# Fitting a nanobody to a mixed charged and nonpolar surface

Acidic side chains are costly to strip of water unless a partner supplies hydrogen bonds or an opposite charge, while nonpolar side chains favor being covered. The site considered here, on a bacterial twin-arginine translocation signal domain-containing protein, puts both kinds close together.

Target sequence: MTTSLPITRRGFVAGCGVALLGWRRPAPAHPTPRPGITAANVLPDSELVDAPEALPAFAAARRIPQVLDGIRCNCGCAALPGFYSLLSCYEASGMARICVICQGQARLADRLERAGKSLDEIRAATDARFG

Starting nanobody (VHH): EVQLVESGGRLVRTGGSLRLSCAASGFTLSDYGSGWFRQAPGKEREVVAAISSDGGTTWHADFVKGRFTISRDNAKNTVYLQMNSLKPEDTAVYYCAAKKRNYGNVRGSKMYWGQGTQVTVSS

Predicted complex (target, then binder):
Amino acid sequence: MTTSLPITRRGFVAGCGVALLGWRRPAPAHPTPRPGITAANVLPDSELVDAPEALPAFAAARRIPQVLDGIRCNCGCAALPGFYSLLSCYEASGMARICVICQGQARLADRLERAGKSLDEIRAATDARFG
Amino acid sequence: EVQLVESGGRLVRTGGSLRLSCAASGFTLSDYGSGWFRQAPGKEREVVAAISSDGGTTWHADFVKGRFTISRDNAKNTVYLQMNSLKPEDTAVYYCAAKKRNYGNVRGSKMYWGQGTQVTVSS
């Protein structure tokens, strides 16, 4: 399936960081949804004028904030200080209004929640599509 | 100085049409996403429609879908709102807004507002 990585020669794999293989950041675990979480801090539509393509994803986040709070964000913005979950990407300091990965995760989660899938099934689906 | 100036608001009958214009001066609107908002007496300001900086993506609120169309002409530095099939509930002050796309820290993204133009729809 995958090709072997060329990790044996210093010059050949210098760009791949062979010495850093053991230090690759592990994917963050999916967080536990916080009890009582709501969409109260999700950015309003008025803040999304510059990114109209993001509006459907923000609507999804408002419908299912408790689901999004149990999903890790699969883009680099999840590493920012103060971020807890995918829901955090939809709040004032988040990047969801410009991040297609965050938007895709919320829209997928919304579709699967409506289809009756469990949180674990939704987590697996977002990891498969965006991970 | 940087300004957005709306025009075209007036009194019209139910079922009528209007076209609002929003002209930018002091900056190049093609670097900005733009939108129309409205505020009726006693209500909060609400977004009506939005359009991306290049015009490739538009969005319209459900309460105006099929009746209003946002567009832009970047050569004229202007955003438009075509309003058809007007209803008394569309009566409001309409505001134009522009926001530069920010790919980094979203804090501090500037949003420019016009002063508004009054639209009144009589029965």
């Amino acid at each position: 399936m995958t090709t072997s990585l060329p990790i044996t020669r210093r010059g050949f794999v210098a760009g791949c960081g062979v010495a850093l293989l053991g230090w690759r950041r592990p994917a963050p675990a999916h967080p536990t949804p916080r009890p009582g979480i709501t969409a109260a801090n999700v950015l309003p539509d008025s803040e999304l004028v510059d990114a109209p393509e993001a509006l459907p994803a923000f609507a999804a986040a408002r419908r299912i904030p408790q689901v999004l709070d149990g999903i890790r964000c699969n883009c680099g913005c999840a590493a920012l200080p103060g971020f807890y979950s995918l829901l955090s990407c939809y709040e004032a300091s988040g990047m969801a209004r410009i991040c297609v990965i965050c938007q895709g995760q919320a829209r997928l989660a919304d579709r699967l929640e409506r289809a009756g899938k469990s949180l674990d099934e939704i987590r697996a689906a977002t990891d498969a599509r965006f991970g | 100085e940087v300004q957005l100036v709306e025009s075209g608001g007036r009194l019209v009958r139910t079922g009528g049409s209007l076209r609002l214009s929003c002209a930018a001066s002091g900056f190049t609107l093609s670097d900005y996403g733009s939108g129309w908002f409205r505020q009726a007496p006693g209500k909060e300001r609400e977004v009506v429609a939005a359009i991306s900086s290049d015009g490739g993506t538009t969005w319209h609120a459900d309460f105006v879908k099929g009746r209003f169309t946002i567009s832009r002409d970047n050569a004229k530095n202007t955003v438009y709102l075509q309003m058809n099939s007007l209803k008394p509930e569309d009566t409001a002050v309409y505001y134009c807004a522009a926001k530069k796309r920010n790919y980094g820290n979203v804090r501090g993204s500037k949003m420019y507002w016009g002063q508004g133009t009054q639209v009144t729809v009589s029965s």

All structures and binding effects here are computed, and only experiments could confirm them. Numbering is sequential along each chain and follows no antibody scheme. Each variant is made from and compared with the current lead, initially the starting nanobody.

## Variant 1: K99H

Q: What is the likely effect of K99H, in CDR3?

A: A predicted loss in binding, so K99 stays. Histidine is shorter than lysine and mostly uncharged, which may matter, but neither design docks reliably enough to show a cause.

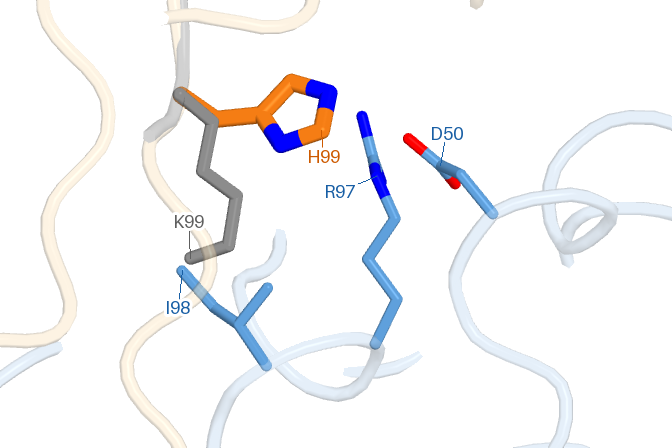
K99H near target D50, R97 and I98, with the old binder overlaid on the new pose (old side chain gray, new orange, target residues blue). Dashes in these pictures mark polar contacts in a single prediction; a bond that most other predictions lack is treated as absent in the text.

## Variant 2: M111F

Q: Does M111F, in CDR3, impair binding?

A: No; predicted binding is about the same. The phenylalanine rests against target S46, whereas methionine has no dependable placement. That contact brings no clear advantage, and M111 stays.

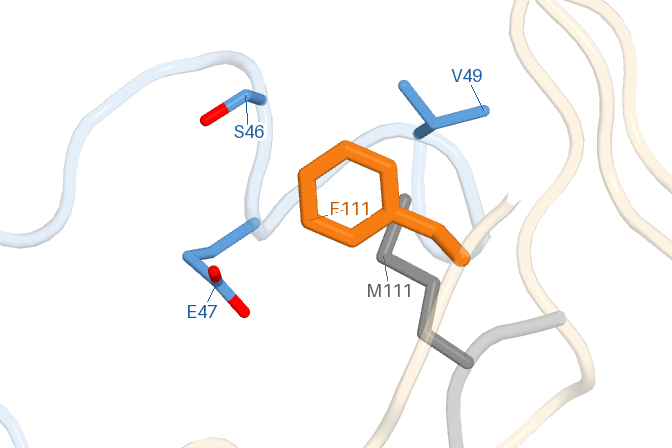
M111F beside target S46, E47 and V49.

## Variant 3: Y103G

Q: Where does Y103G stand relative to the current lead?

A: Level in predicted binding, so it is not adopted. This CDR3 glycine only grazes target I98. The tyrosine's placement is uncertain, but its ring appears to contribute little here.

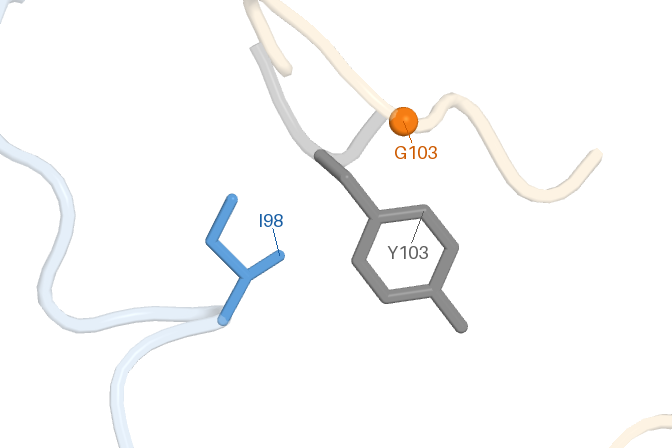
Y103G beside target I98.

## Variant 4: G35V/K99Y

Q: How does G35V/K99Y rate as a modification?

A: Harmful, most likely, and both mutations are dropped. The pair adds bulk in CDR1 and removes a positive charge in CDR3. With no reliable complex before or after, neither can be singled out.

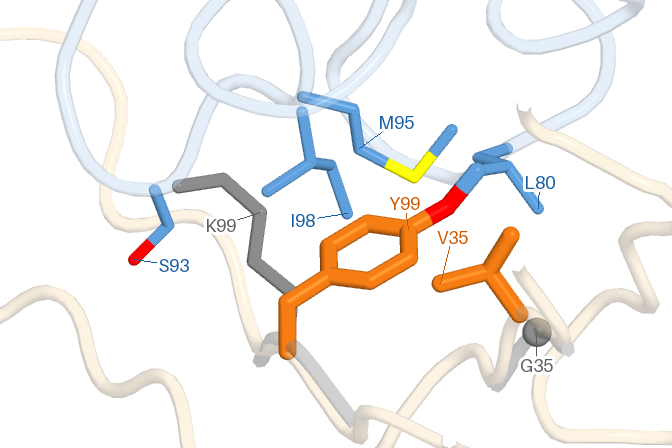
G35V/K99Y with target L80, S93, M95 and I98, the old binder overlaid on the new pose.

## Variant 5: R101L

Q: What is the likely effect of R101L, in CDR3?

A: Predicted binding falls, so R101 stays. Trading a charged hydrogen-bond donor for a hydrocarbon may be unhelpful near acidic residues, though both complexes are too uncertain to confirm this.

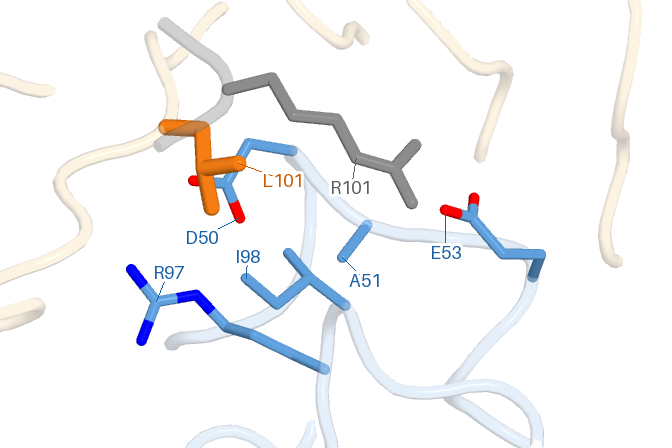
R101L with target D50, A51, E53, R97 and I98.

## Variant 6: M111N

Q: Does M111N impair binding?

A: No, it greatly improves predicted binding, and this variant becomes the current lead. The previously unsettled nanobody now has a defined placement, with N111 in CDR3 hydrogen-bonding to the backbone of target S46. Since phenylalanine gives no such gain, a compact side chain may fit here better than a bulky one.

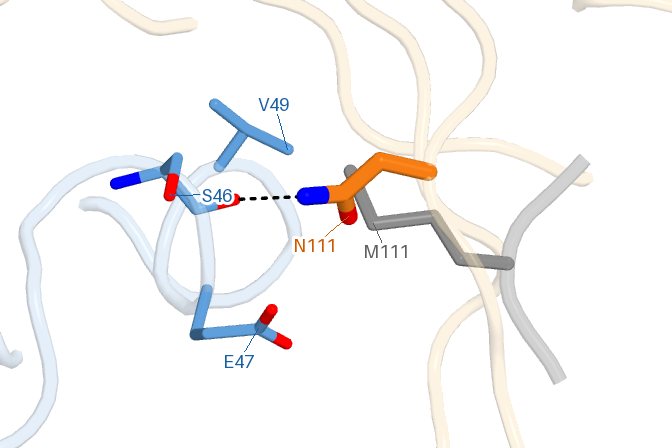
M111N beside target S46, E47 and V49.

## Variant 7: K99Y

Q: Where does K99Y alone stand against the current lead?

A: Far behind in predicted binding, so it is discarded. In the lead, binder K99 lies against target E47, V49 and D50 and forms a salt bridge with E47. Tyrosine cannot supply that charge pairing, which plausibly explains why the variant has no reliable placement.

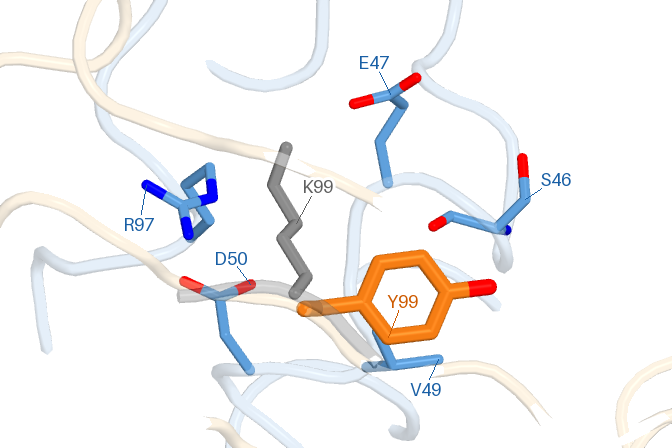
K99Y overlaid on the earlier design's pose, near target E47, V49, D50 and R97.

## Variant 8: K99R

Q: How does K99R rate as a modification?

A: Neutral, most likely, and lysine stays. Arginine keeps the same packing and the salt bridge to target E47, and it adds a bridge to D50. It also sits near the positive target R97, so repulsion may offset the extra attraction.

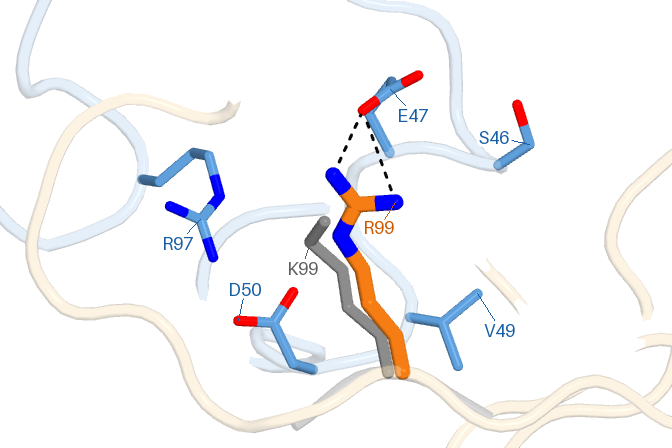
K99R among target S46, E47, V49, D50 and R97.

## Variant 9: G33S

Q: What is the likely effect of G33S, in CDR1?

A: A large loss in predicted binding, so G33 stays. Glycine only brushes target V49 and D50, yet with serine the complex becomes uncertain. There may be no room for a side chain, or the loop may need backbone angles that glycine adopts most easily.

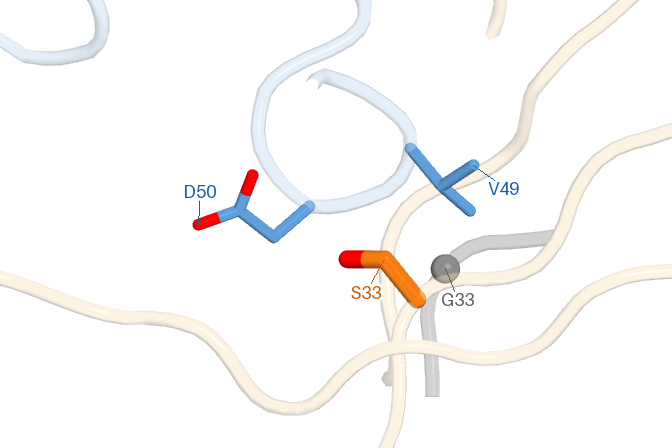
G33S near target V49 and D50.

## Variant 10: S34K

Q: Does S34K, in CDR1, impair binding?

A: Yes, predicted binding is weaker, and the mutation is dropped. Both residues make only marginal contact with target V49, so the contacts do not explain the loss. A long, charged side chain may be hard to accommodate within the nanobody itself.

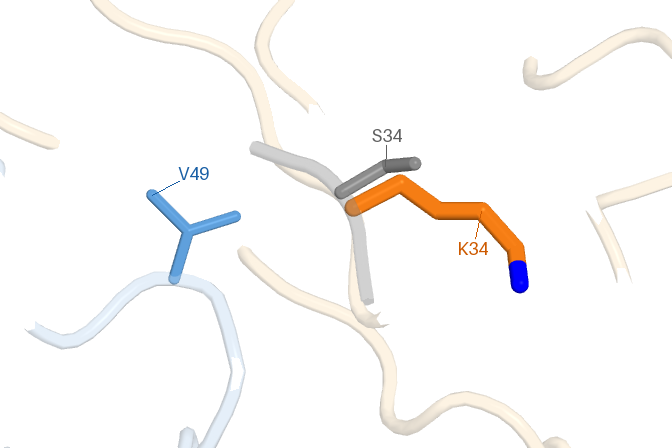
S34K near target V49.

## Variant 11: T57S

Q: Where does T57S stand relative to the current lead?

A: Level with it in the prediction, so T57 stays. This CDR2 threonine sits against target P52 and E53, which serine, lacking a methyl group, scarcely reaches. That packing seems to be worth little.

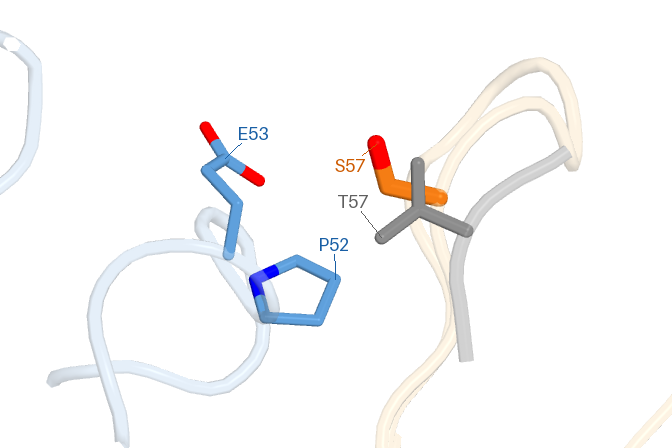
T57S beside target P52 and E53.

## Variant 12: N111P

Q: How does N111P rate as a modification?

A: Neutral, most likely, and N111 is retained. Proline rests against target S46 without asparagine's hydrogen bond to that backbone. The bond therefore looks dispensable, and small size may better explain why these two residues outperform methionine and phenylalanine.

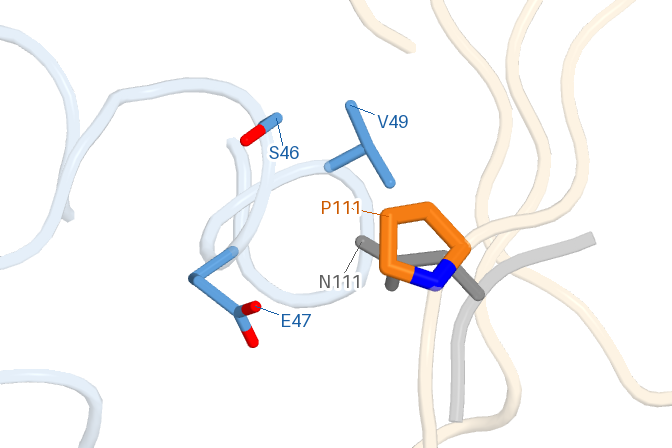
N111P beside target S46, E47 and V49.

## Variant 13: T57Y/K99Y

Q: What is the likely effect of T57Y/K99Y?

A: A large predicted loss in binding, and neither mutation is kept. The lead's packing at target P52 and E53 and its salt bridge to E47 give way to an uncertain complex. K99Y alone is already very damaging, so this says little about T57Y.

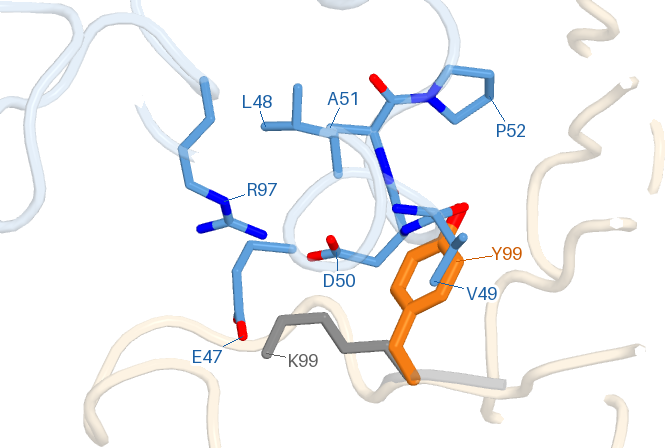
K99Y overlaid on the earlier design's pose, with target residues including E47, V49, D50 and P52.

## Variant 14: K100E

Q: Does K100E, in CDR3, impair binding?

A: No, it improves predicted binding and gives the new current lead. Either residue only skims target D50. Elsewhere, binder A50 gains packing against target V49, while binder R101 loses its salt bridge to target E53 and its hydrogen bond to the D50 backbone. Binder N111 also loses its bond to target S46.

These contacts do not readily explain the gain. One possibility is that glutamate eases repulsion within a loop where K99 and R101 flank it.

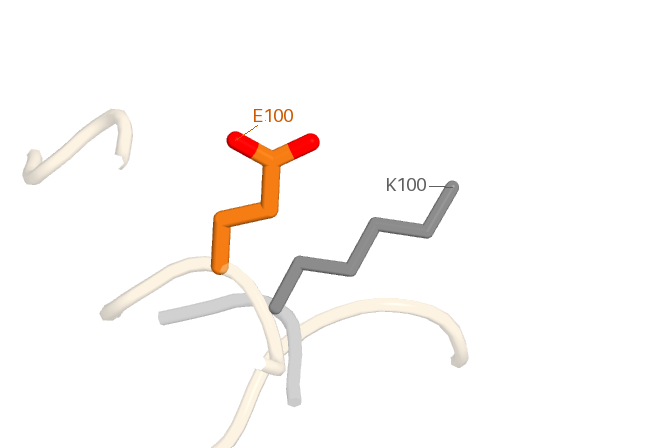
K100E, with no target residue close enough to be drawn.

## Variant 15: R107P

Q: Where does R107P stand against the current lead?

A: Behind it in predicted binding, so R107 stays. This CDR3 arginine lightly touches target S93, whereas proline lies against A92. Binder N102 gains contact with target R97, and binder N105 meets target L43 and hydrogen-bonds to the C89 backbone. However, binder V106 loses its packing against target R97. That loss, or proline's constraint on the loop, may outweigh the new contacts.

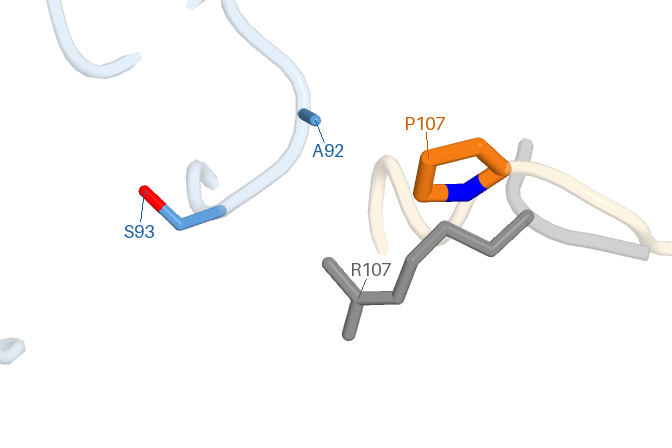
R107P beside target A92 and S93.

## Variant 16: S34A/N102S

Q: How does S34A/N102S rate as a modification?

A: Beneficial, most likely, and both mutations are carried forward. Position 34 in CDR1 still grazes target V49, and position 102 in CDR3 still hydrogen-bonds through its own backbone to target D50. The unchanged contacts offer no explanation. Smaller side chains may help the loops settle, but neither mutation can be credited separately.

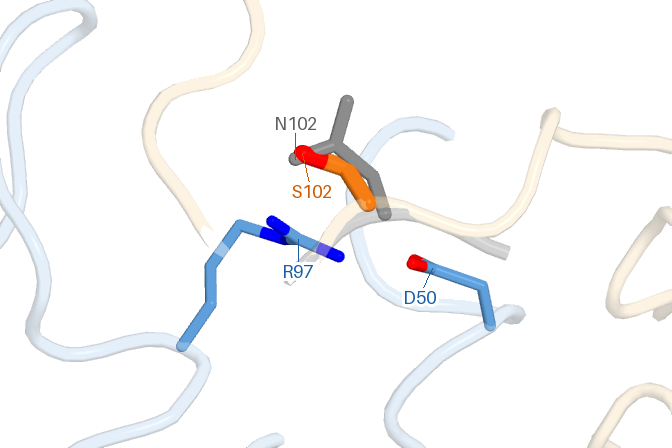
N102S near target D50 and R97.

## The overall best: S34A/K100E/N102S/M111N

Variant 16 ranks highest, with a confidently modelled interface and predicted binding far better than that of the starting nanobody.

Final sequence: EVQLVESGGRLVRTGGSLRLSCAASGFTLSDYGAGWFRQAPGKEREVVAAISSDGGTTWHADFVKGRFTISRDNAKNTVYLQMNSLKPEDTAVYYCAAKERSYGNVRGSKNYWGQGTQVTVSS

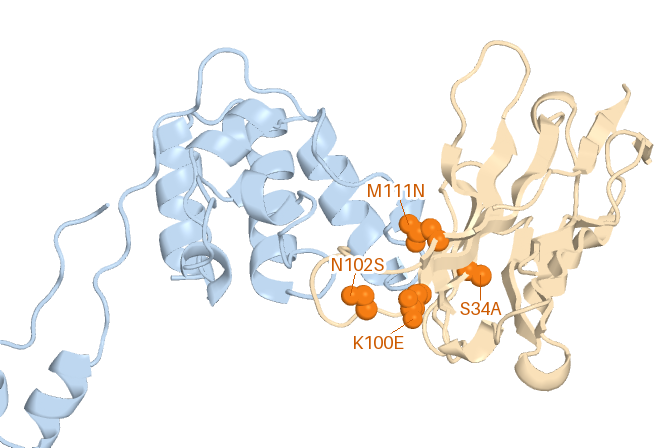
The whole final complex, with the target pale blue, the binder pale orange and side chains that differ from the start as orange spheres.

## What this target wants from a binder

The predictions favor a positive side chain at binder position 99, lysine or arginine, to pair with target E47. They also favor glycine at 33 and a compact residue at 111, either asparagine or proline. In the final model, N111 hydrogen-bonds to target E47. Glutamate is preferred to lysine at 100, and alanine at 34 with serine at 102 is favored as a pair.

Nonpolar packing surrounds these positions in the model, although most of it is untested by mutation. Binder F37 and A50 cover target V49, binder W59 lies on target P52, L55 and P56, and binder V47 and W113 meet target D45 and S46, respectively. In CDR3, V106 nestles among target L43, E47, A92 and R97. Hydrogen bonds link the backbones of binder S102 and G104 to target D50 and R97, respectively, and binder R107 to target S93.

The predictions disfavor histidine or tyrosine at 99, serine at 33, lysine at 34, leucine at 101, proline at 107 and bulky residues at 111. Overall, they favor positive charge placed where it meets an acidic partner, with small side chains at 33, 34 and 111, over simply adding charge or contacts.